# Substitutions in a nanobody designed against a glutaredoxin-like protein

The target was a glutaredoxin-like protein from the yeast family Saccharomycetaceae.

Target sequence: MIQRVFSRSIHYSRPAQNLNNVRLTLFSKANCGLCTKAKTVLSSVLEEDKYKDKVQLNLIDIDSPNNKEWWDKYCFDIPVLHIENNKSGEISKIFHKMTESEVKDGIHEME

Starting nanobody (VHH) sequence: EVQLVESGGGLVQPGGSLTLSCAASGSTSSIYVMAWYRQAPGKKRELVAGINTGGNTIYMDSVKGRFTISRDNAKNSVYLQMNSLRAEDTAVYYCAALKYTDDEYELYWGQGTLVTVSS

Predicted starting complex, target first:
Amino acid sequence: MIQRVFSRSIHYSRPAQNLNNVRLTLFSKANCGLCTKAKTVLSSVLEEDKYKDKVQLNLIDIDSPNNKEWWDKYCFDIPVLHIENNKSGEISKIFHKMTESEVKDGIHEME
Amino acid sequence: EVQLVESGGGLVQPGGSLTLSCAASGSTSSIYVMAWYRQAPGKKRELVAGINTGGNTIYMDSVKGRFTISRDNAKNSVYLQMNSLRAEDTAVYYCAALKYTDDEYELYWGQGTLVTVSS
């Protein structure tokens, strides 16, 4: 008795993407528990081999005198994470609280 | 918990001036931003001005050059000097305080003070 073997699907991961085009900027301040938690989440994501040394994280202290434009924009909303494609200039934003999965999803949407 | 008490509202003619005051009490440590919002009848509440502990300020465009926000951190108080008042400035003005905690941010509101600009 011969059975036909059905193979219907192969899961493809997409080809490796340009993670080097993705930049993260966290807008934060000192003495901010939510900001500390956001930094912890981002640190955990960026220590994974997939992201390590590929996705840059910039930190902006909105209380610094040089950052008044960012204070004006975000003083009620911190922490704010920008996830930017540095070639297209497209920016996605996460406000206040973030999870590792939200950050990873945002990175992949921008690559 | 933070309690906010506004004062200084009233009736004033166009071109006149008022100073609004707001005092915070209760758990006032870690209040980061104090602000004034206003709400006219049938309109959404809108930010008028805000100030942080370091003295950085923000103003809505229609009040720039006419209103000045200031803060006394020792008294946990915020003030709004309103000059060159116009009929469209008529609203209930609310003091607000933004506080960051370990797990949340908290926005507190006063009861409001009425400003009427009318001939």
């Amino acid at each position: 008795m011969i059975q036909r073997v059905f193979s219907r699907s192969i899961h493809y991961s997409r080809p490796a993407q340009n993670l080097n085009n993705v930049r993260l900027t966290l807008f934060s301040k000192a003495n901010c528990g939510l900001c500390t938690k956001a930094k912890t989440v981002l640190s955990s994501v960026l220590e994974e081999d997939k992201y390590k040394d590929k996705v840059q994280l910039n930190l902006i202290d909105i209380d610094s005198p040089n950052n008044k434009e960012w204070w004006d924009k975000y003083c009620f909303d911190i922490p704010v994470l920008h996830i930017e494609n540095n070639k297209s200039g497209e920016i996605s934003k996460i406000f206040h609280k973030m999870t590792e999965s939200e950050v990873k999803d945002g990175i992949h949407e921008m690559e | 918990e933070v309690q906010l008490v506004e004062s200084g509202g009233g009736l004033v003619q166009p071109g006149g001036s008022l100073t609004l005051s707001c005092a915070a009490s209760g758990s006032t440590s870690s209040i980061y931003v104090m602000a004034w919002y206003r709400q006219a009848p049938g309109k959404k509440r809108e930010l008028v001005a805000g100030i942080n502990t370091g003295g950085n300020t923000i103003y809505m465009d229609s009040v720039k050059g006419r209103f000045t926000i200031s803060r006394d951190n020792a008294k946990n108080s915020v003030y709004l000097q309103m000059n060159s008042l116009r009929a469209e400035d008529t609203a209930v003005y609310y003091c607000a305080a933004l506080k960051y905690t370990d797990d949340e941010y908290e926005l507190y509101w006063g009861q409001g003070t009425l400003v009427t600009v009318s001939s």

The site on the target combined helical residues (Gly33, Leu34, Lys37, Lys68, Trp71 and Asp72) with loop residues (Lys29, Asn31, Cys32, Ile62, Asp63, Cys75 to Ile78, and Lys97). Numbering ran sequentially along each chain rather than following an antibody scheme.

Nothing was measured in the laboratory: every structure and effect was computed. Each design was built from, and compared with, the best one so far, termed the reference.

## 1. N56K and D103Q

In the starting binder, CDR2 Asn56 lay against target Trp71, while CDR3 Asp103 formed a salt bridge with target Lys37 and a backbone hydrogen bond to Lys97. Following N56K and D103Q, the complex showed essentially unchanged predicted binding, and the start remained the reference. Lys56 added hydrogen bonds to the target backbone at Ile62, Asp63 and Ser64, whereas Gln103 made only a hydrogen bond to Lys37. Gains and losses may have cancelled.

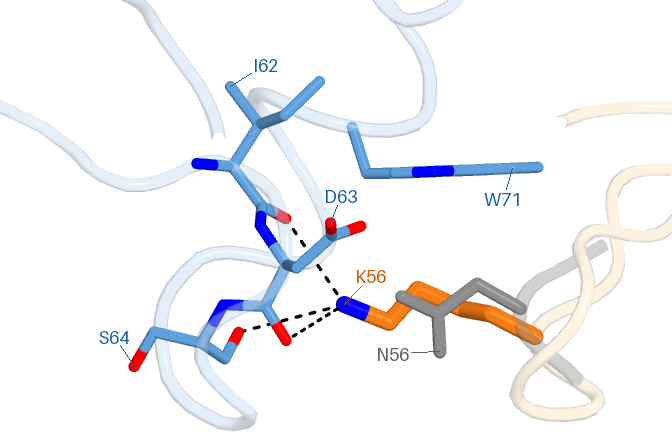
N56K is shown with target Ile62, Asp63, Ser64 and Trp71 (old side chain gray, new side chain orange, target blue). Throughout, dashed lines are the polar contacts of just the one model drawn; the text counts only contacts that most of the models share.

## 2. V33I

Binder Val33, in CDR1, rested on target Phe76. Relative to the reference, the V33I variant greatly improved predicted binding and was carried forward. Ile33 kept that contact and also reached target Trp71 and Cys75. Its extra carbon probably filled a hydrophobic space between these residues.

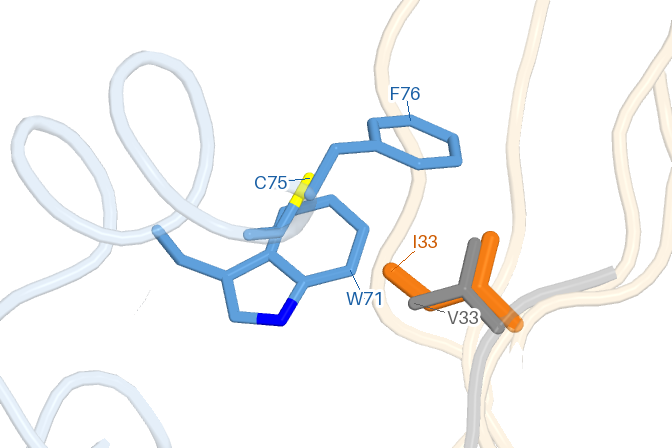
V33I is shown with target Trp71, Cys75 and Phe76.

## 3. Y32W and Y100F

Binder Tyr32 (CDR1) packed against target Lys29 and Asp63 and hydrogen-bonded to Asp63 and Trp71. Binder Tyr100 (CDR3) contacted target Lys29 and Ile78 and hydrogen-bonded to the backbone of Cys75, Asp77 and Ile78. Together, Y32W and Y100F seemed to diminish predicted affinity and were not kept. Trp32 packed more widely but lost the bond to Trp71, and Phe100, lacking a hydroxyl, lost the backbone bonds. Either loss could have been responsible.

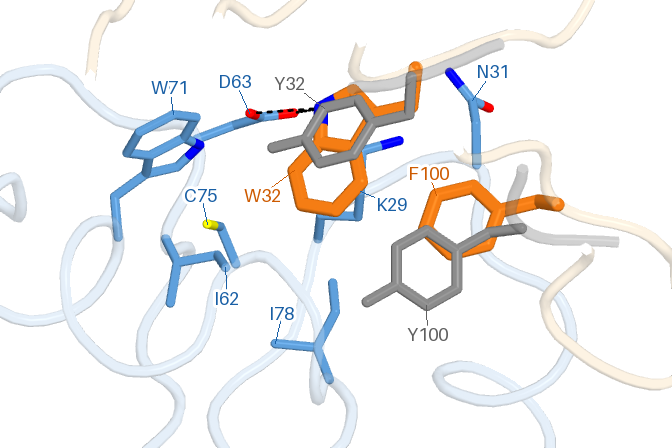
Y32W and Y100F are shown with target residues including Lys29, Asp63, Trp71 and Ile78.

## 4. Y32E and N56V

Binder Tyr32 engaged target Lys29, Asp63 and Trp71, and binder Asn56 now hydrogen-bonded to target Lys68 besides touching Trp71. If Y32E and N56V went ahead, the reference was predicted to be by far the better binder, so it was retained. The complex could not be modelled reliably. A carboxylate near target Asp63 may have been repelled, although this pair did not separate the two effects.

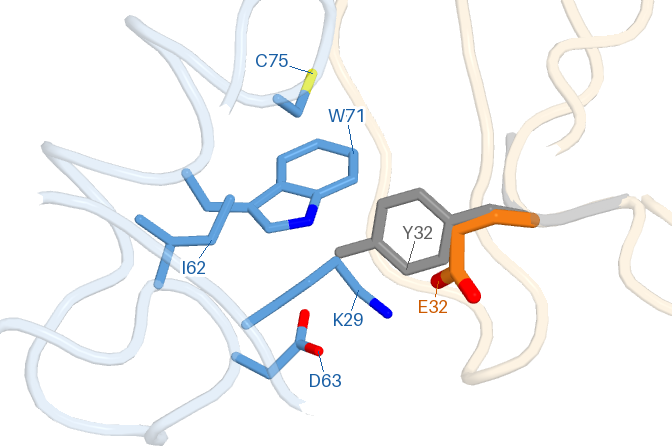
Y32E is shown with target Lys29, Ile62, Asp63, Trp71 and Cys75.

## 5. S30G and E104D

Binder Ser30 (CDR1) had no consistent target contact, and Glu104 (CDR3) formed a salt bridge with target Lys97. S30G with E104D was likely an improvement in predicted binding, and this design became the reference. Gly30 also lacked a consistent contact, and the shorter Asp104 preserved the bridge. Elsewhere, binder Tyr105 gained a hydrogen bond to target His96, while Tyr100 gained contact with target Cys32 but lost its bonds to the Cys75 and Asp77 backbone. These mixed shifts did not clearly explain the gain or assign it to either substitution.

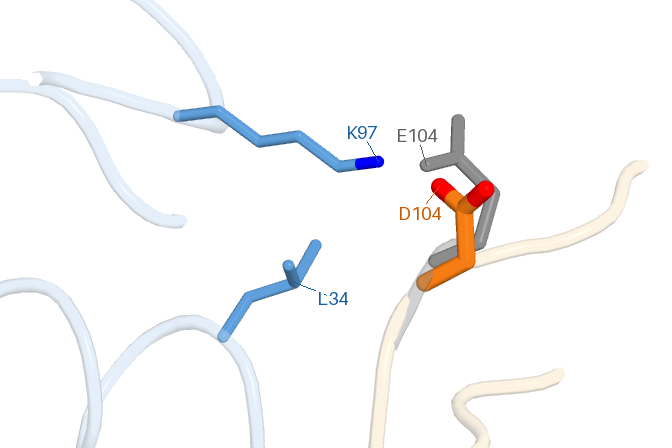
E104D is shown with target Leu34 and Lys97.

## 6. Y100H

Binder Tyr100 sat against target Lys29, Cys32 and Ile78 and hydrogen-bonded to the Ile78 backbone. Following Y100H, the complex showed impaired binding in the prediction, and the substitution was dropped. His100 still met Lys29 and Ile78 but lost both Cys32 and the hydrogen bond, suggesting that its ring could not place a polar group where tyrosine did.

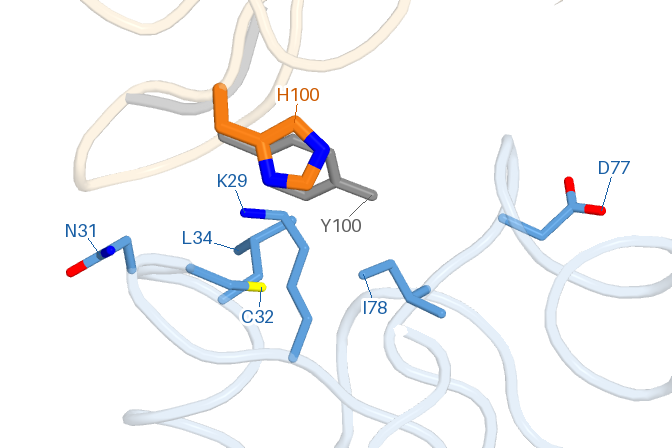
Y100H is shown with target residues including Lys29, Cys32 and Ile78.

## 7. Y32E

Binder Tyr32, which contacted target Lys29, Asp63 and Trp71, was here replaced alone. The Y32E variant sharply reduced computed binding relative to the reference and was set aside. No dependable bound arrangement emerged. Y32E was therefore damaging without N56V, plausibly because it removed aromatic packing and brought a negative charge near Asp63.

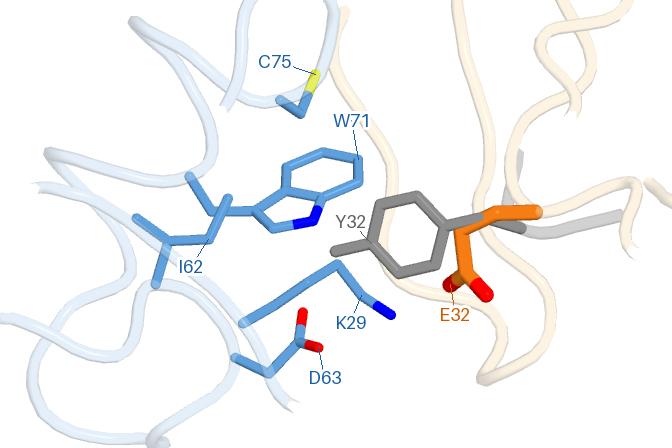
Y32E is shown beside target Lys29, Ile62, Asp63, Trp71 and Cys75.

## 8. T101S

Binder Thr101, in CDR3, only grazed target Gly33. T101S seemed to leave predicted affinity intact, and the reference stood. Ser101 made the same marginal contact, so the threonine methyl group probably contributed little.

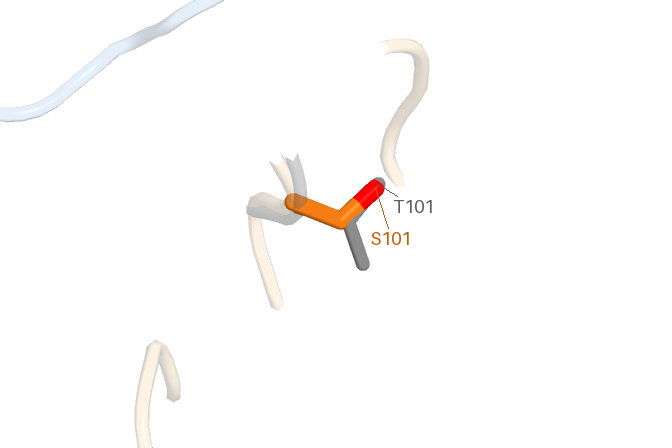
T101S is shown, with no target residue near enough to be drawn.

## 9. Y100N and D104N

Binder Tyr100 contacted target Lys29, Cys32 and Ile78, and binder Asp104 paired with target Lys97. Had Y100N and D104N been adopted, the expected binding would have fallen far below that of the reference, which was kept. Asn100 merely brushed Lys29, and Asn104 scarcely reached target Leu34 and Lys97. Ring packing, a hydrogen bond and a salt bridge disappeared together, and each loss may have contributed.

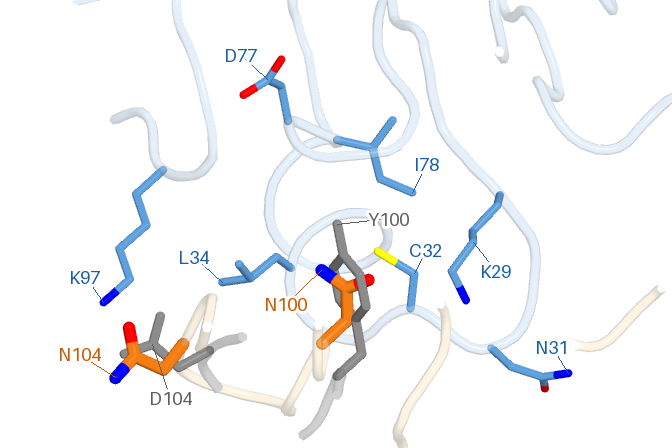
Y100N and D104N are shown with target residues including Lys29, Leu34, Ile78 and Lys97.

## 10. G50M

Binder Gly50, in CDR2, made only glancing contact with target Trp71. G50M was likely a large setback for predicted binding and was not retained. The binder could not be placed on the target with confidence. Methionine probably needed more room than was available near Trp71.

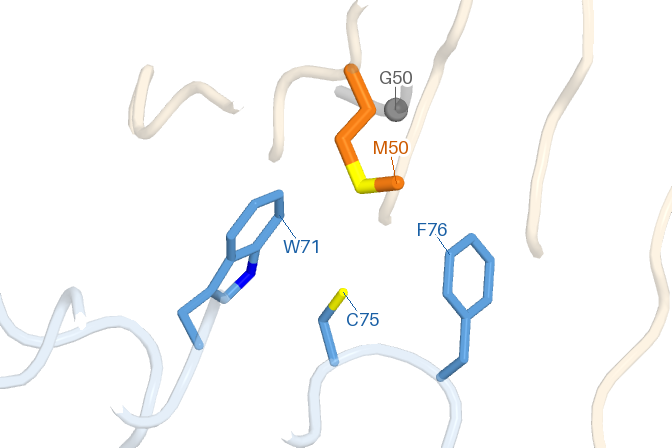
G50M is shown with target Trp71, Cys75 and Phe76.

## 11. Y105Q

Binder Tyr105, in CDR3, lay against target Leu34 and His96 and hydrogen-bonded to the latter. Following Y105Q, the modelled complex showed about the same binding, leaving the reference in place. Gln105 preserved these contacts and added a hydrogen bond to the target Ile78 backbone. The aromatic ring thus appeared dispensable, and the extra bond brought no evident net benefit.

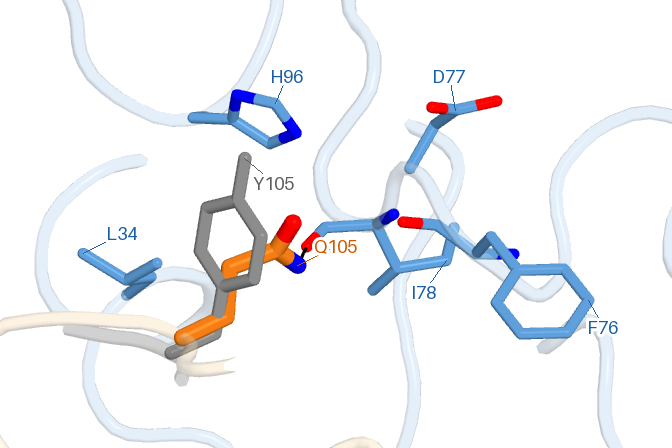
Y105Q is shown with target residues including Leu34, Ile78 and His96.

## 12. N52Y

Binder Asn52, in CDR2, hydrogen-bonded to target Asp63 and leaned on Trp71. Relative to the reference, the N52Y variant greatly reduced predicted binding and was discarded. Tyr52 kept both interactions and added packing against Asp63. Binder Tyr100 gained hydrogen bonds to the target backbone, while Tyr105 lost its bond to target His96. The contacts did not account for so large a decline, though the bulkier ring may have strained the fit.

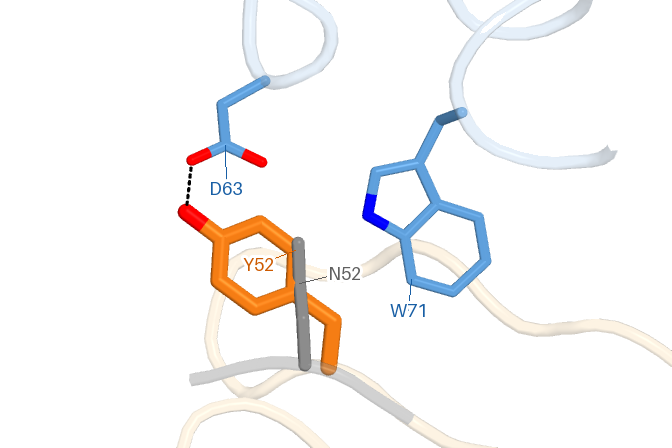
N52Y is shown with target Asp63 and Trp71.

## 13. Y32H and I58N

Binder Tyr32 touched target Lys29 and bridged Asp63 and Trp71, while CDR2 Ile58 covered target Trp71 and Asp72. Y32H with I58N seemed to diminish computed affinity severely, and neither was kept. No trustworthy model of the complex resulted. Histidine may have failed to reproduce the tyrosine hydrogen bonds, or polar asparagine may have packed poorly on Trp71.

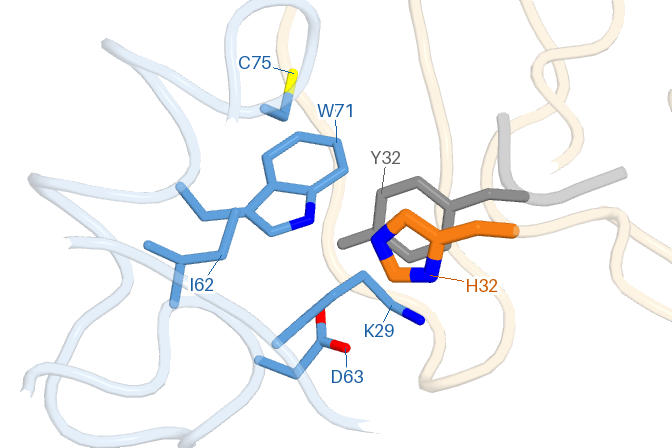
Y32H is shown with target Lys29, Ile62, Asp63, Trp71 and Cys75.

## 14. N56L and Y105A

Binder Asn56 hydrogen-bonded to target Lys68 and touched Trp71, and binder Tyr105 engaged target Leu34 and His96. With N56L and Y105A in place, the reference was predicted to be outperformed as a binder, and this design replaced it. Leu56 packed against target Asp63, Lys68 and Trp71, whereas Ala105 retained only a faint contact with Leu34. Better nonpolar packing at position 56 was a plausible cause, but neither substitution was examined alone.

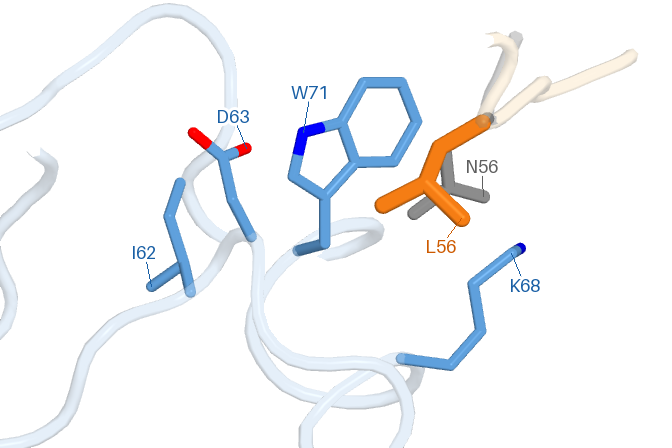
N56L is shown with target Ile62, Asp63, Lys68 and Trp71.

## 15. Y100W and D103Q

Binder Tyr100 still met target Lys29, Cys32 and Ile78, and binder Asp103 formed its salt bridge with target Lys37. Y100W with D103Q was likely a major setback for modelled binding, and the reference was unchanged. Trp100 lost the Lys29 contact and the Ile78 backbone bond, and Gln103 exchanged the salt bridge for a hydrogen bond. Because D103Q had been tolerated in design 1, albeit alongside N56K, tryptophan was the more probable cause.

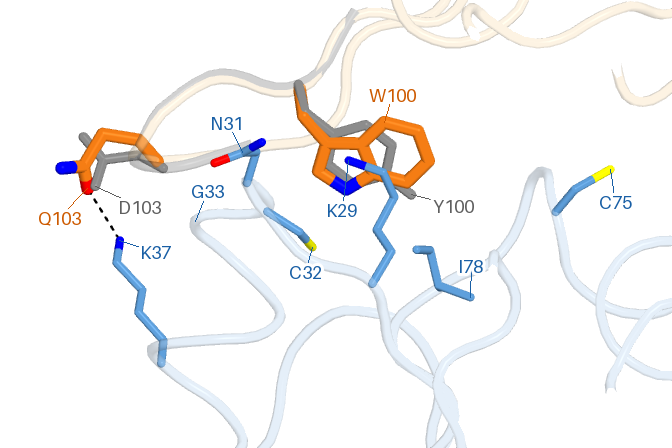
Y100W and D103Q are shown with target residues including Lys29, Cys32, Lys37 and Ile78.

## 16. L56Y and I58T

Binder Leu56 contacted target Asp63, Lys68 and Trp71, and binder Ile58 contacted Trp71 and Asp72. Following L56Y and I58T, the complex showed strongly impaired predicted binding, and the pair was rejected. Tyr56 kept the leucine contacts and added a hydrogen bond to the Asp63 backbone, while Thr58 touched only Trp71. Reduced nonpolar surface at position 58, added bulk at 56, or both may have been responsible.

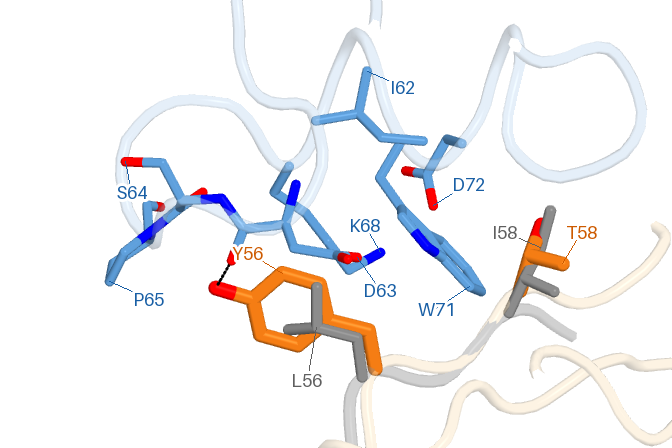
L56Y and I58T are shown with target residues including Asp63, Lys68, Trp71 and Asp72.

## 17. G50W

Binder Gly50 again lay just within reach of target Trp71. The G50W variant greatly reduced expected binding relative to the reference and was not adopted. As with methionine, no reliable complex was obtained, consistent with a space too tight for a large side chain.

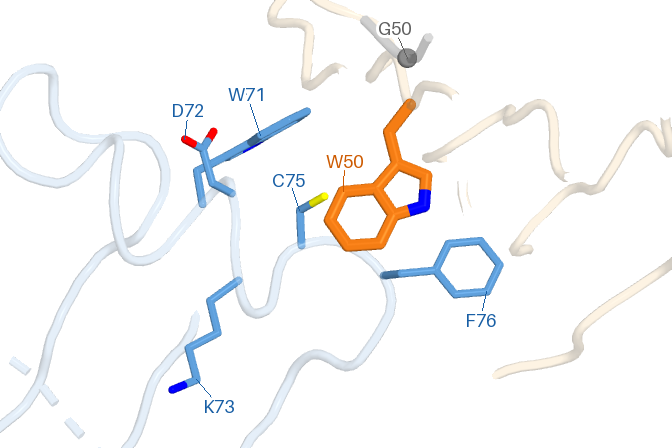
G50W is shown with target Trp71, Asp72, Lys73, Cys75 and Phe76.

## Final design and target preferences

Design 14 was the best overall. It carried S30G, V33I, N56L, E104D and Y105A, had a confidently modelled interface, and was predicted to bind far better than the start.

Final sequence: EVQLVESGGGLVQPGGSLTLSCAASGSTSGIYIMAWYRQAPGKKRELVAGINTGGLTIYMDSVKGRFTISRDNAKNSVYLQMNSLRAEDTAVYYCAALKYTDDDAELYWGQGTLVTVSS

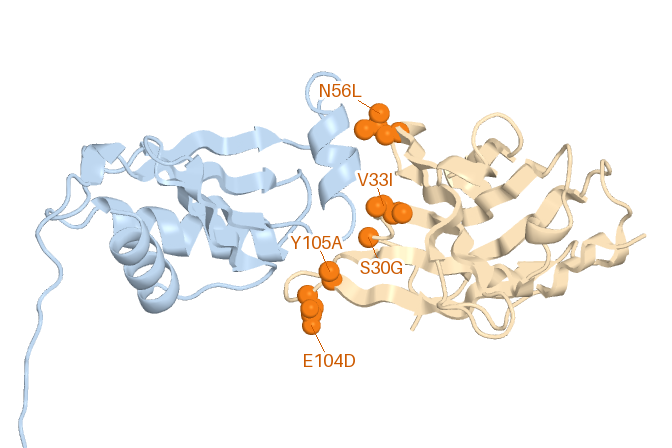
The final complex is shown with the target in pale blue, the binder in pale orange and side chains differing from the start as orange spheres.

The predictions favored aliphatic side chains around target Trp71 and Phe76. Binder Ile33 gave the clearest evidence, being the only gain traced to a single substitution. Binder Leu56 and Ile58 were supported by paired substitutions only, and Leu47 and Leu98, which also covered Phe76, were never varied.

Tyrosine was preferred at binder positions 32 and 100, where it combined ring packing with hydrogen bonds: to target Asp63 and Trp71 from the first, and to the Ile78 backbone from the second. Compact Asn52 supplied another bond to Asp63. Binder Asp103 and Asp104 complemented target Lys37 and Lys97, although neither charge was removed in isolation. Positions 101 and 105 tolerated smaller residues.

The predictions disfavored bulk at binder positions 50 and 52, glutamate at 32, and every design that replaced either key tyrosine or put a polar residue at 58. Overall, they favored close nonpolar packing bordered by well-placed hydrogen bonds, with glycine retained at position 50.